A binder to this site on a DUF2442 domain-containing protein from Clostridium faces a mixed surface: acidic side chains, which are costly to bury without polar partners, lie among isoleucines, cysteines and glycines. The binder is a nanobody, numbered sequentially along its chain rather than by an antibody scheme. All structures and effects on binding come from computational prediction, not measurement.

Target: MVKEVIPKDDYILQLKLNTKEKILFDVKPYLNIGDFIILKDLKEFENFIADEGGVCWNCGVSLSWDTILK

Starting design: EVQLVESGGGLVQAGGSLRLSCAASGFTFSVYIMTWYRQAPGKEREWVAAILSDGNQVYADSVKGRFTISRDNSKNTVYLQMNSLKPEDTAVYYCNVKERVAPYGFSSYWGQGTQVTVSS

Here is the predicted structure of the unmutated complex.
């Protein structure tokens, strides 16, 4: 279960699990796909909510935990 | 009620220009990201450009350098200036806004579209 999501440099998300394990996820492969292009603006990249389904950015894109935690 | 109304489409020769407008109502326009999409017959809807609430602009590679998105918050209107038009730009152009819905996710609102046809 993801307890915390921290935006890092170079479009990386750091995930902290309830086990205290840390996972790094690279968003860069998505940055040329539709509305994800908006995330190139770092203010928008940092503007998200993480909940039970995944990460949802203010600009209207989301990635599921299934995708992020493959 | 959210409403988006596109206008400014038409028939133009390759190399020409058009300016599209999208008049918005039913939401606080100035704080939302506004996006243009387009859809050619038989193809999936394609993302074109977005303008952020702070005025920053983002473009698809296929239109970068030729199209300019802008907004006028006093008129609740977003514009798409299209220069150096090519036949492959032929499509119905749609204005879009996304609204966050509880507890998570987004609702998309679309206009009815405006036809742009570029002849060679």
């Amino acid at each position: 279960m993801v307890k915390e999501v921290i935006p890092k440099d170079d479009y990386i998300l750091q995930l902290k699990l309830n086990t205290k394990e840390k996972i790094l996820f690279d968003v860069k492969p998505y940055l040329n796909i539709g509305d994800f292009i908006i995330l190139k603006d770092l203010k928008e990249f940092e503007n998200f909510i993480a909940d039970e389904g995944g990460v949802c950015w203010n600009c209207g894109v989301s990635l599921s935990w299934d995708t992020i935690l493959k | 009620e959210v409403q988006l109304v596109e206008s400014g489409g038409g028939l133009v020769q390759a190399g020409g220009s058009l300016r599209l407008s999208c008049a918005a109502s039913g939401f606080t326009f100035s704080v939302y990201i506004m996006t243009w999409y387009r859809q050619a017959p038989g193809k999936e809807r394609e993302w074109v450009a977005a303008i952020l609430s702070d005025g920053n602009q983002v473009y698809a590679d296929s239109v970068k350098g030729r199209f300019t998105i802008s907004r006028d918050n006093s008129k609740n209107t977003v514009y798409l200036q299209m220069n150096s038009l090519k036949p492959e730009d032929t499509a119905v152009y749609y204005c879009n806004v996304k609204e966050r819905v509880a507890p998570y996710g987004f609702s998309s609102y679309w206009g009815q579209g405006t036809q742009v046809t570029v002849s060679s």

Initially, the binder's framework residues Tyr37 and Trp47 hydrogen-bond to target Asp35, which also forms a salt bridge with Lys98 in the binder's CDR3 loop. CDR2 covers target Ile37 and Ile38.

One would expect the first candidate, Ile33→Ser, Thr35→Phe and Phe106→Asn, to bind more weakly than the starting design. Originally, Ile33 in CDR1 rests on target Cys59, Thr35 grazes target Asp35, and Phe106 in CDR3 covers target Cys56, Asn58 and Gly60. The candidate has no reliable pose, so lost nonpolar packing and crowding near the aspartate are only possible causes.

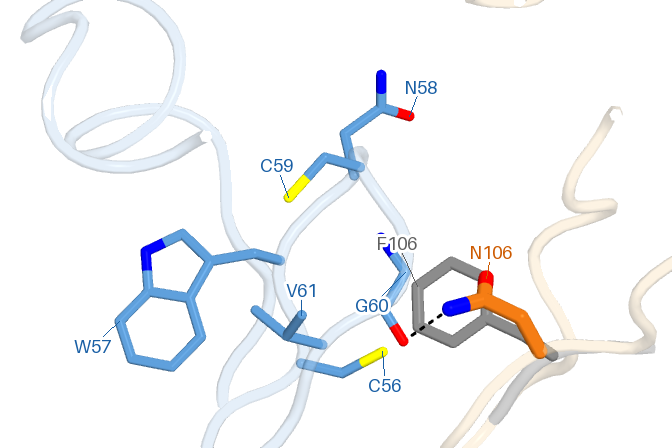
Phe106→Asn beside target Cys56 through Val61, with the old side chain gray, the new one orange and target residues blue. In every panel, a dashed line is a polar contact in that particular model; the text counts only contacts that most of the models share.

The binder with Tyr32→Ile in CDR1 and Ser53→Asn in CDR2 is predicted to bind less avidly than the starting design. Neither original residue touches the target consistently, and the candidate's placement is uncertain, so contacts do not explain the decline.

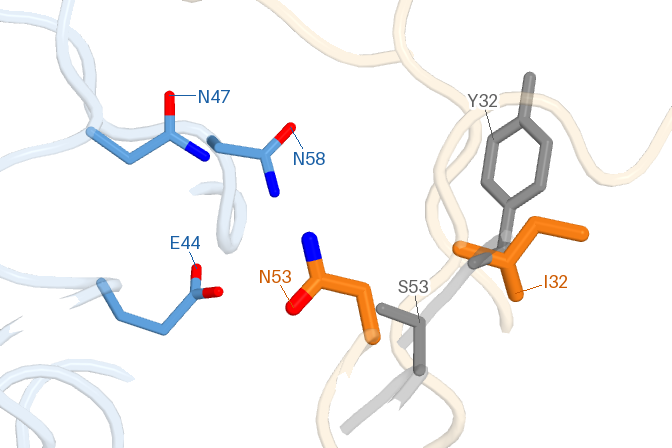
Ser53→Asn and Tyr32→Ile, laid onto the earlier pose, with target Glu44, Asn47 and Asn58.

Think of Arg100→Lys with Phe106→Ile, both in CDR3, as a predicted downgrade. Arg100 lies against target Ile49 in the starting design. Charge and hydrophobicity are preserved, yet no dependable pose emerges, which hints that the flat guanidinium group or aromatic ring fits better than its replacement.

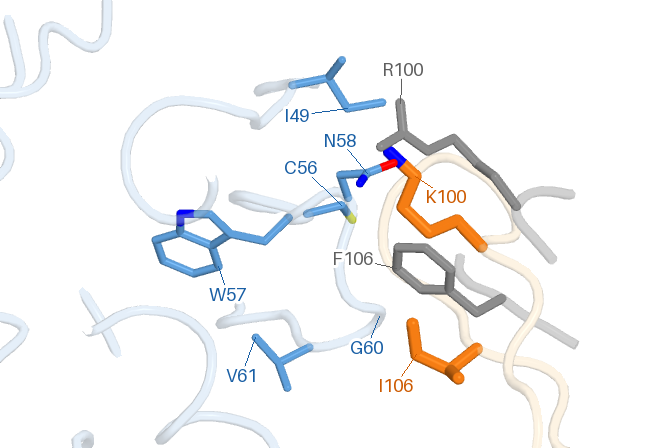
Phe106→Ile and Arg100→Lys near target Ile49, Cys56, Asn58 and Gly60.

With Ile33→Trp, Tyr59→Phe and Phe106→Leu in place, computed binding is weaker than for the starting design. Tyr59 in CDR2 only brushes target Ile37, whereas the other two positions pack around target Cys59 and Gly60. Tryptophan may be too bulky there, or leucine a poor substitute for the ring, but there is no trustworthy pose to check.

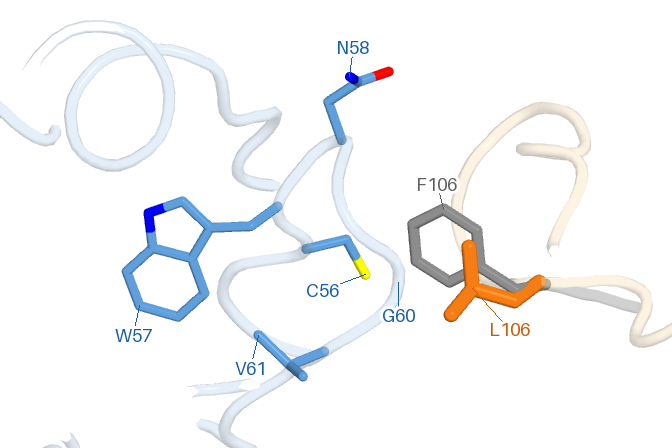
Phe106→Leu, laid onto the earlier pose, near target Cys56, Asn58 and Gly60.

Prediction places Asn56→Leu with Ser107→Asn about level with the starting design, which is retained. In CDR2, position 56 trades a hydrogen bond to target Asp41 for packing against it, and binder Val58 loses contact with target Ile38. Position 107 in CDR3 has no lasting contact either way. The gains and losses may roughly cancel.

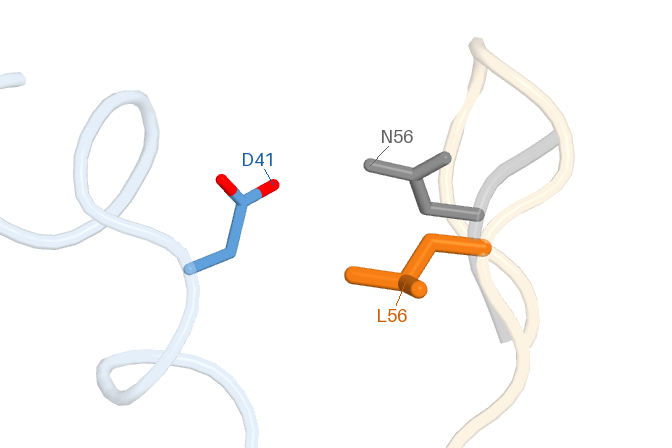
Asn56→Leu beside target Asp41.

For predicted binding, Tyr32→Ile, Ile33→Thr and Asn56→Leu together are beneficial, giving a new best design so far. Ile32 now reaches target Cys59, and Thr33 replaces packing on that cysteine with a hydrogen bond to its backbone. Leu56 lies against target Asp41 and Glu44. Target Asp35 gains a hydrogen bond from binder Thr35 but loses the one from Tyr37 and its packing with Trp47. Binder Arg100 leaves target Ile49 to hydrogen-bond with target Asn58, while binder Asp54 approaches the like-charged target Glu44.

Threonine keeps isoleucine's branched shape and adds a hydroxyl suited to exposed backbone. It is a plausible contributor, since the other two mutations appeared earlier without a gain, but no candidate isolates it.

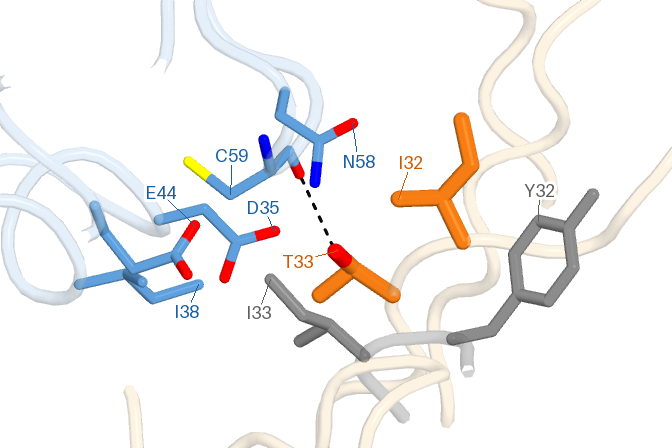
Ile33→Thr and Tyr32→Ile with target Asp35, Ile38, Asn58 and Cys59.

One would expect the Asp54→Gln, Leu56→Met and Tyr104→Ala candidate to bind far more weakly than the best design so far. It removes the charge conflict with target Glu44, but also alters the neighboring leucine contact and deletes a CDR3 ring resting on target Ile49 and Asp51. With no credible pose, one can only infer that the losses outweigh any electrostatic relief.

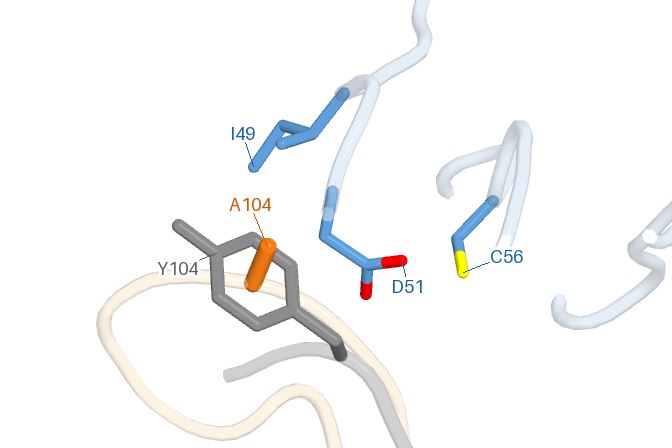
Tyr104→Ala near target Ile49, Asp51 and Cys56.

The binder with Lys98→Asn, Tyr104→Ile and Phe106→Ser should, by prediction, bind far less avidly than the best design so far. Asparagine cannot keep the salt bridge to target Asp35, and the rings covering target Ile49, Asp51, Trp57 and Gly60 disappear. Any of these changes could explain why the candidate finds no convincing placement.

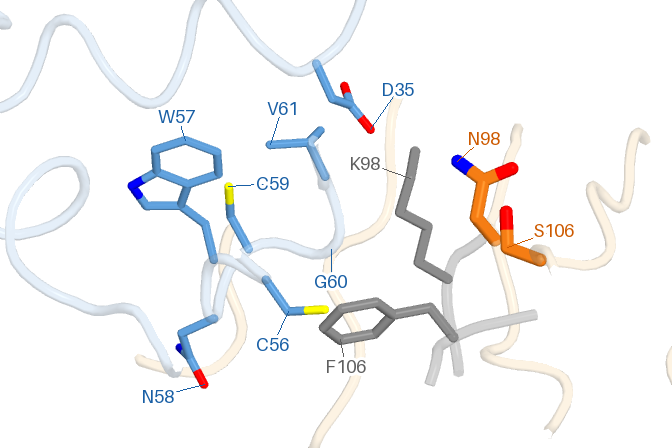
Lys98→Asn and Phe106→Ser, laid onto the earlier pose, with target Asp35 and Cys56 through Val61.

Think of Thr33→Ala with Thr35→Val as a large downgrade to modelled binding. These CDR1 threonines hydrogen-bond to the target's Cys59 backbone and Asp35, respectively. Valine is nearly threonine's shape, and neither replacement has a hydroxyl. The pose is unresolved, but the result suggests that at least one hydroxyl matters.

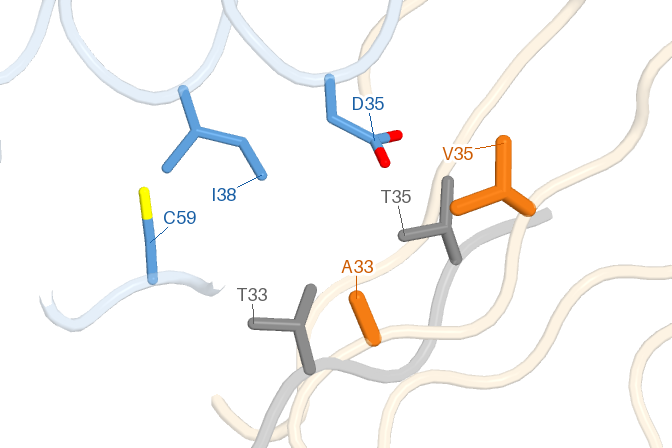
Thr33→Ala and Thr35→Val with target Asp35, Ile38 and Cys59.

With Lys98→Ser and Phe106→Lys in place, predicted binding is far weaker than for the best design so far, and no reliable pose is found. Both original residues lie against target Gly60, and Lys98 pairs with target Asp35. A lysine elsewhere in CDR3 preserves net charge but apparently cannot replace that arrangement.

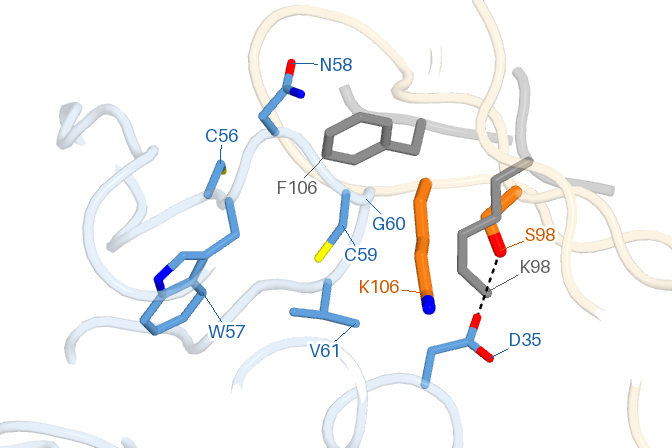
Phe106→Lys and Lys98→Ser with target Asp35 and Cys56 through Val61.

Prediction places Leu52→Val with Tyr104→Ser above the best design so far, and both are carried forward. In CDR2, the shorter Val52 keeps target Ile38 and exchanges contact with target Glu44 for Cys59. Ser104 hydrogen-bonds to target Asp51, where tyrosine only packed, and joins binder Phe106 against target Cys56. A small hydrogen-bond donor may suit this carboxylate better than a ring, although the two mutations' effects cannot be separated.

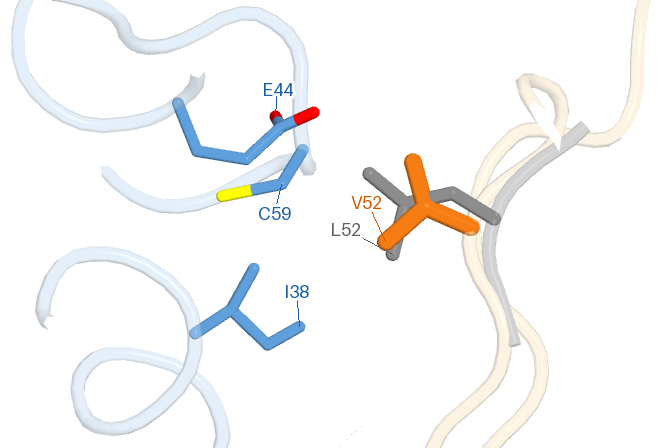
Leu52→Val with target Ile38, Glu44 and Cys59.

For computed binding, Val31→Ile with Gly105→Lys is beneficial, and this candidate becomes the best design so far. Position 31 in CDR1 makes no persistent contact, and position 105 in CDR3 only skims target Cys56 before and after. Contacts do not explain the gain; a stiffer loop or attraction to the acidic surface is conjecture.

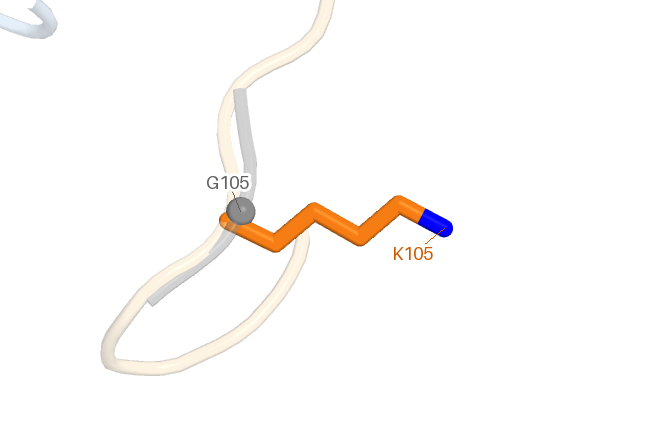
Gly105→Lys, with no target residue close enough to be drawn.

One would expect the Asp54→Thr, Ala102→Arg and Phe106→Val candidate to bind about as tightly as the best design so far, and it is not adopted. Thr54 turns the like-charge encounter with target Glu44 into a hydrogen bond, while position 102 still has no stable contact. Val106 keeps target Gly60, but it and binder Ser104 stop packing on target Cys56. Binder Arg100 shifts its hydrogen bond from target Asn58 to the Trp57 backbone. Relief in CDR2 may offset thinner packing in CDR3.

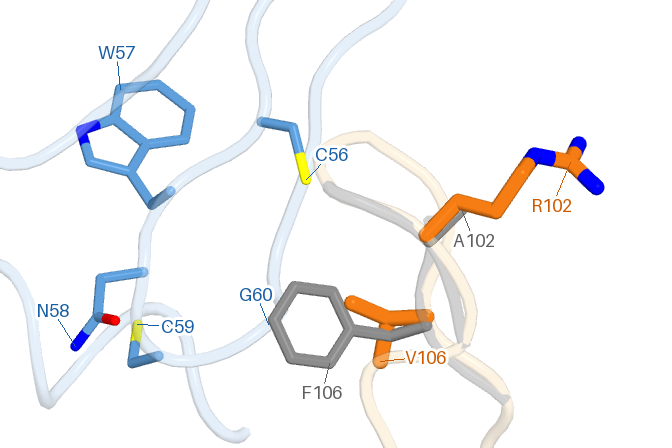
Phe106→Val and Ala102→Arg with target Cys56 through Gly60.

The binder with Lys98→Leu and Phe106→Tyr is expected to bind less avidly than the best design so far. Leu98 still touches target Gly60 but forfeits the salt bridge to target Asp35. Tyr106 retains the ring's packing and adds hydrogen bonds to the backbone of target Trp57 and Asn58. The missing charge pair is the likeliest cause, though tyrosine may carry its own cost.

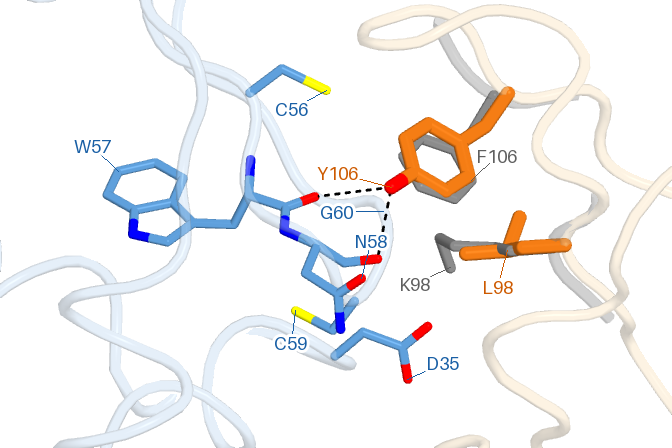
Phe106→Tyr and Lys98→Leu with target Asp35 and Cys56 through Gly60.

Think of Thr35→Gln with Ser104→Gly as a large predicted downgrade. Gln35 still hydrogen-bonds to target Asp35, but binder Trp47 now merely packs against that aspartate, losing its own hydrogen bond. Gly104 gives up the bond to target Asp51 and most contact with target Ile49 and Cys56, and may loosen the loop. A new bond from binder Lys98 to the target's Gly60 backbone apparently does not compensate.

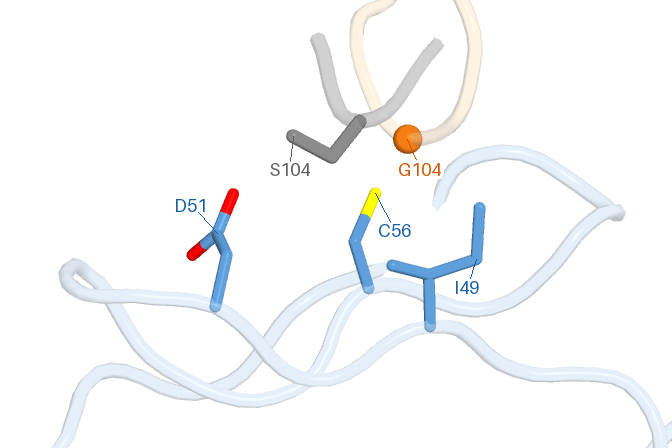
Ser104→Gly with target Ile49, Asp51 and Cys56.

With Ile32→Phe and Phe106→Tyr in place, modelled binding is weaker than for the best design so far. Phe32 loses isoleucine's light touch on target Asn58 and Cys59. Tyr106 extends to target Val61 and Ser62 and hydrogen-bonds to the target's Trp57 backbone. Binder Arg100 leaves target Asn58 for a salt bridge with target Asp51, while binder Ser104 loses its bond to that aspartate and its packing on target Ile49. The added contacts may be displacing more useful ones.

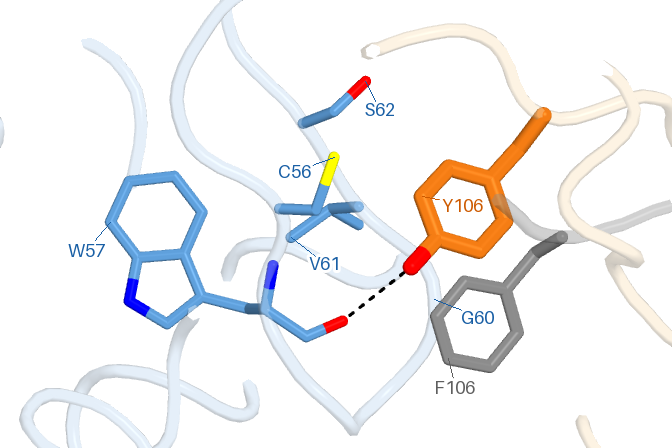
Phe106→Tyr, with the old binder laid onto the new pose, near target Cys56, Trp57, Gly60, Val61 and Ser62.

The best design overall carries Val31→Ile, Tyr32→Ile, Ile33→Thr, Leu52→Val, Asn56→Leu, Tyr104→Ser and Gly105→Lys. Its predicted binding is far better than the starting design's, with moderate confidence in the interface.

Final design: EVQLVESGGGLVQAGGSLRLSCAASGFTFSIITMTWYRQAPGKEREWVAAIVSDGLQVYADSVKGRFTISRDNSKNTVYLQMNSLKPEDTAVYYCNVKERVAPSKFSSYWGQGTQVTVSS

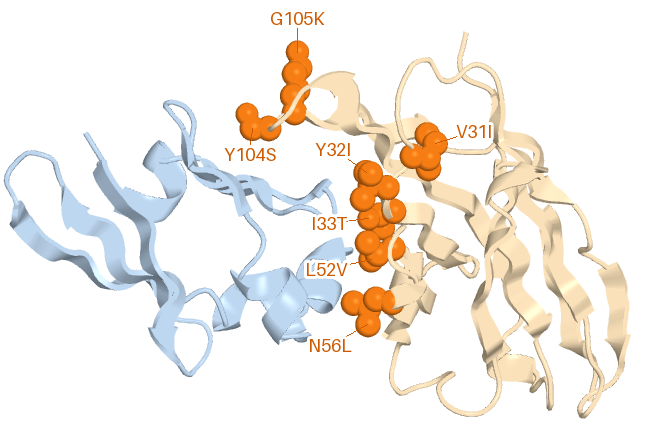
The final complex, with the target pale blue, the binder pale orange and side chains that differ from the start as orange spheres.

The predictions favor a binder that surrounds target Asp35 with a positive charge at position 98 and hydrogen bonds from Thr35 and Trp47. They favor small hydroxyl side chains at binder positions 33 and 104, facing the target's Cys59 backbone and Asp51, with Arg100 reaching target Asn58. Nonpolar packing completes the interface: binder Trp47, Ala50, Val52 and Val58 cover target Ile37 and Ile38, Leu56 lies against target Asp41 and Glu44, and Phe106 covers target Cys56 and Gly60. Valine at 106 is tolerated in one combination, whereas both candidates with tyrosine there decline despite extra hydrogen bonds.

Because mutations always come in groups, these preferences remain inferences. The predictions argue against removing the Lys98 charge, stripping the hydroxyls at 33, 35 and 104, enlarging position 35, or making position 106 polar.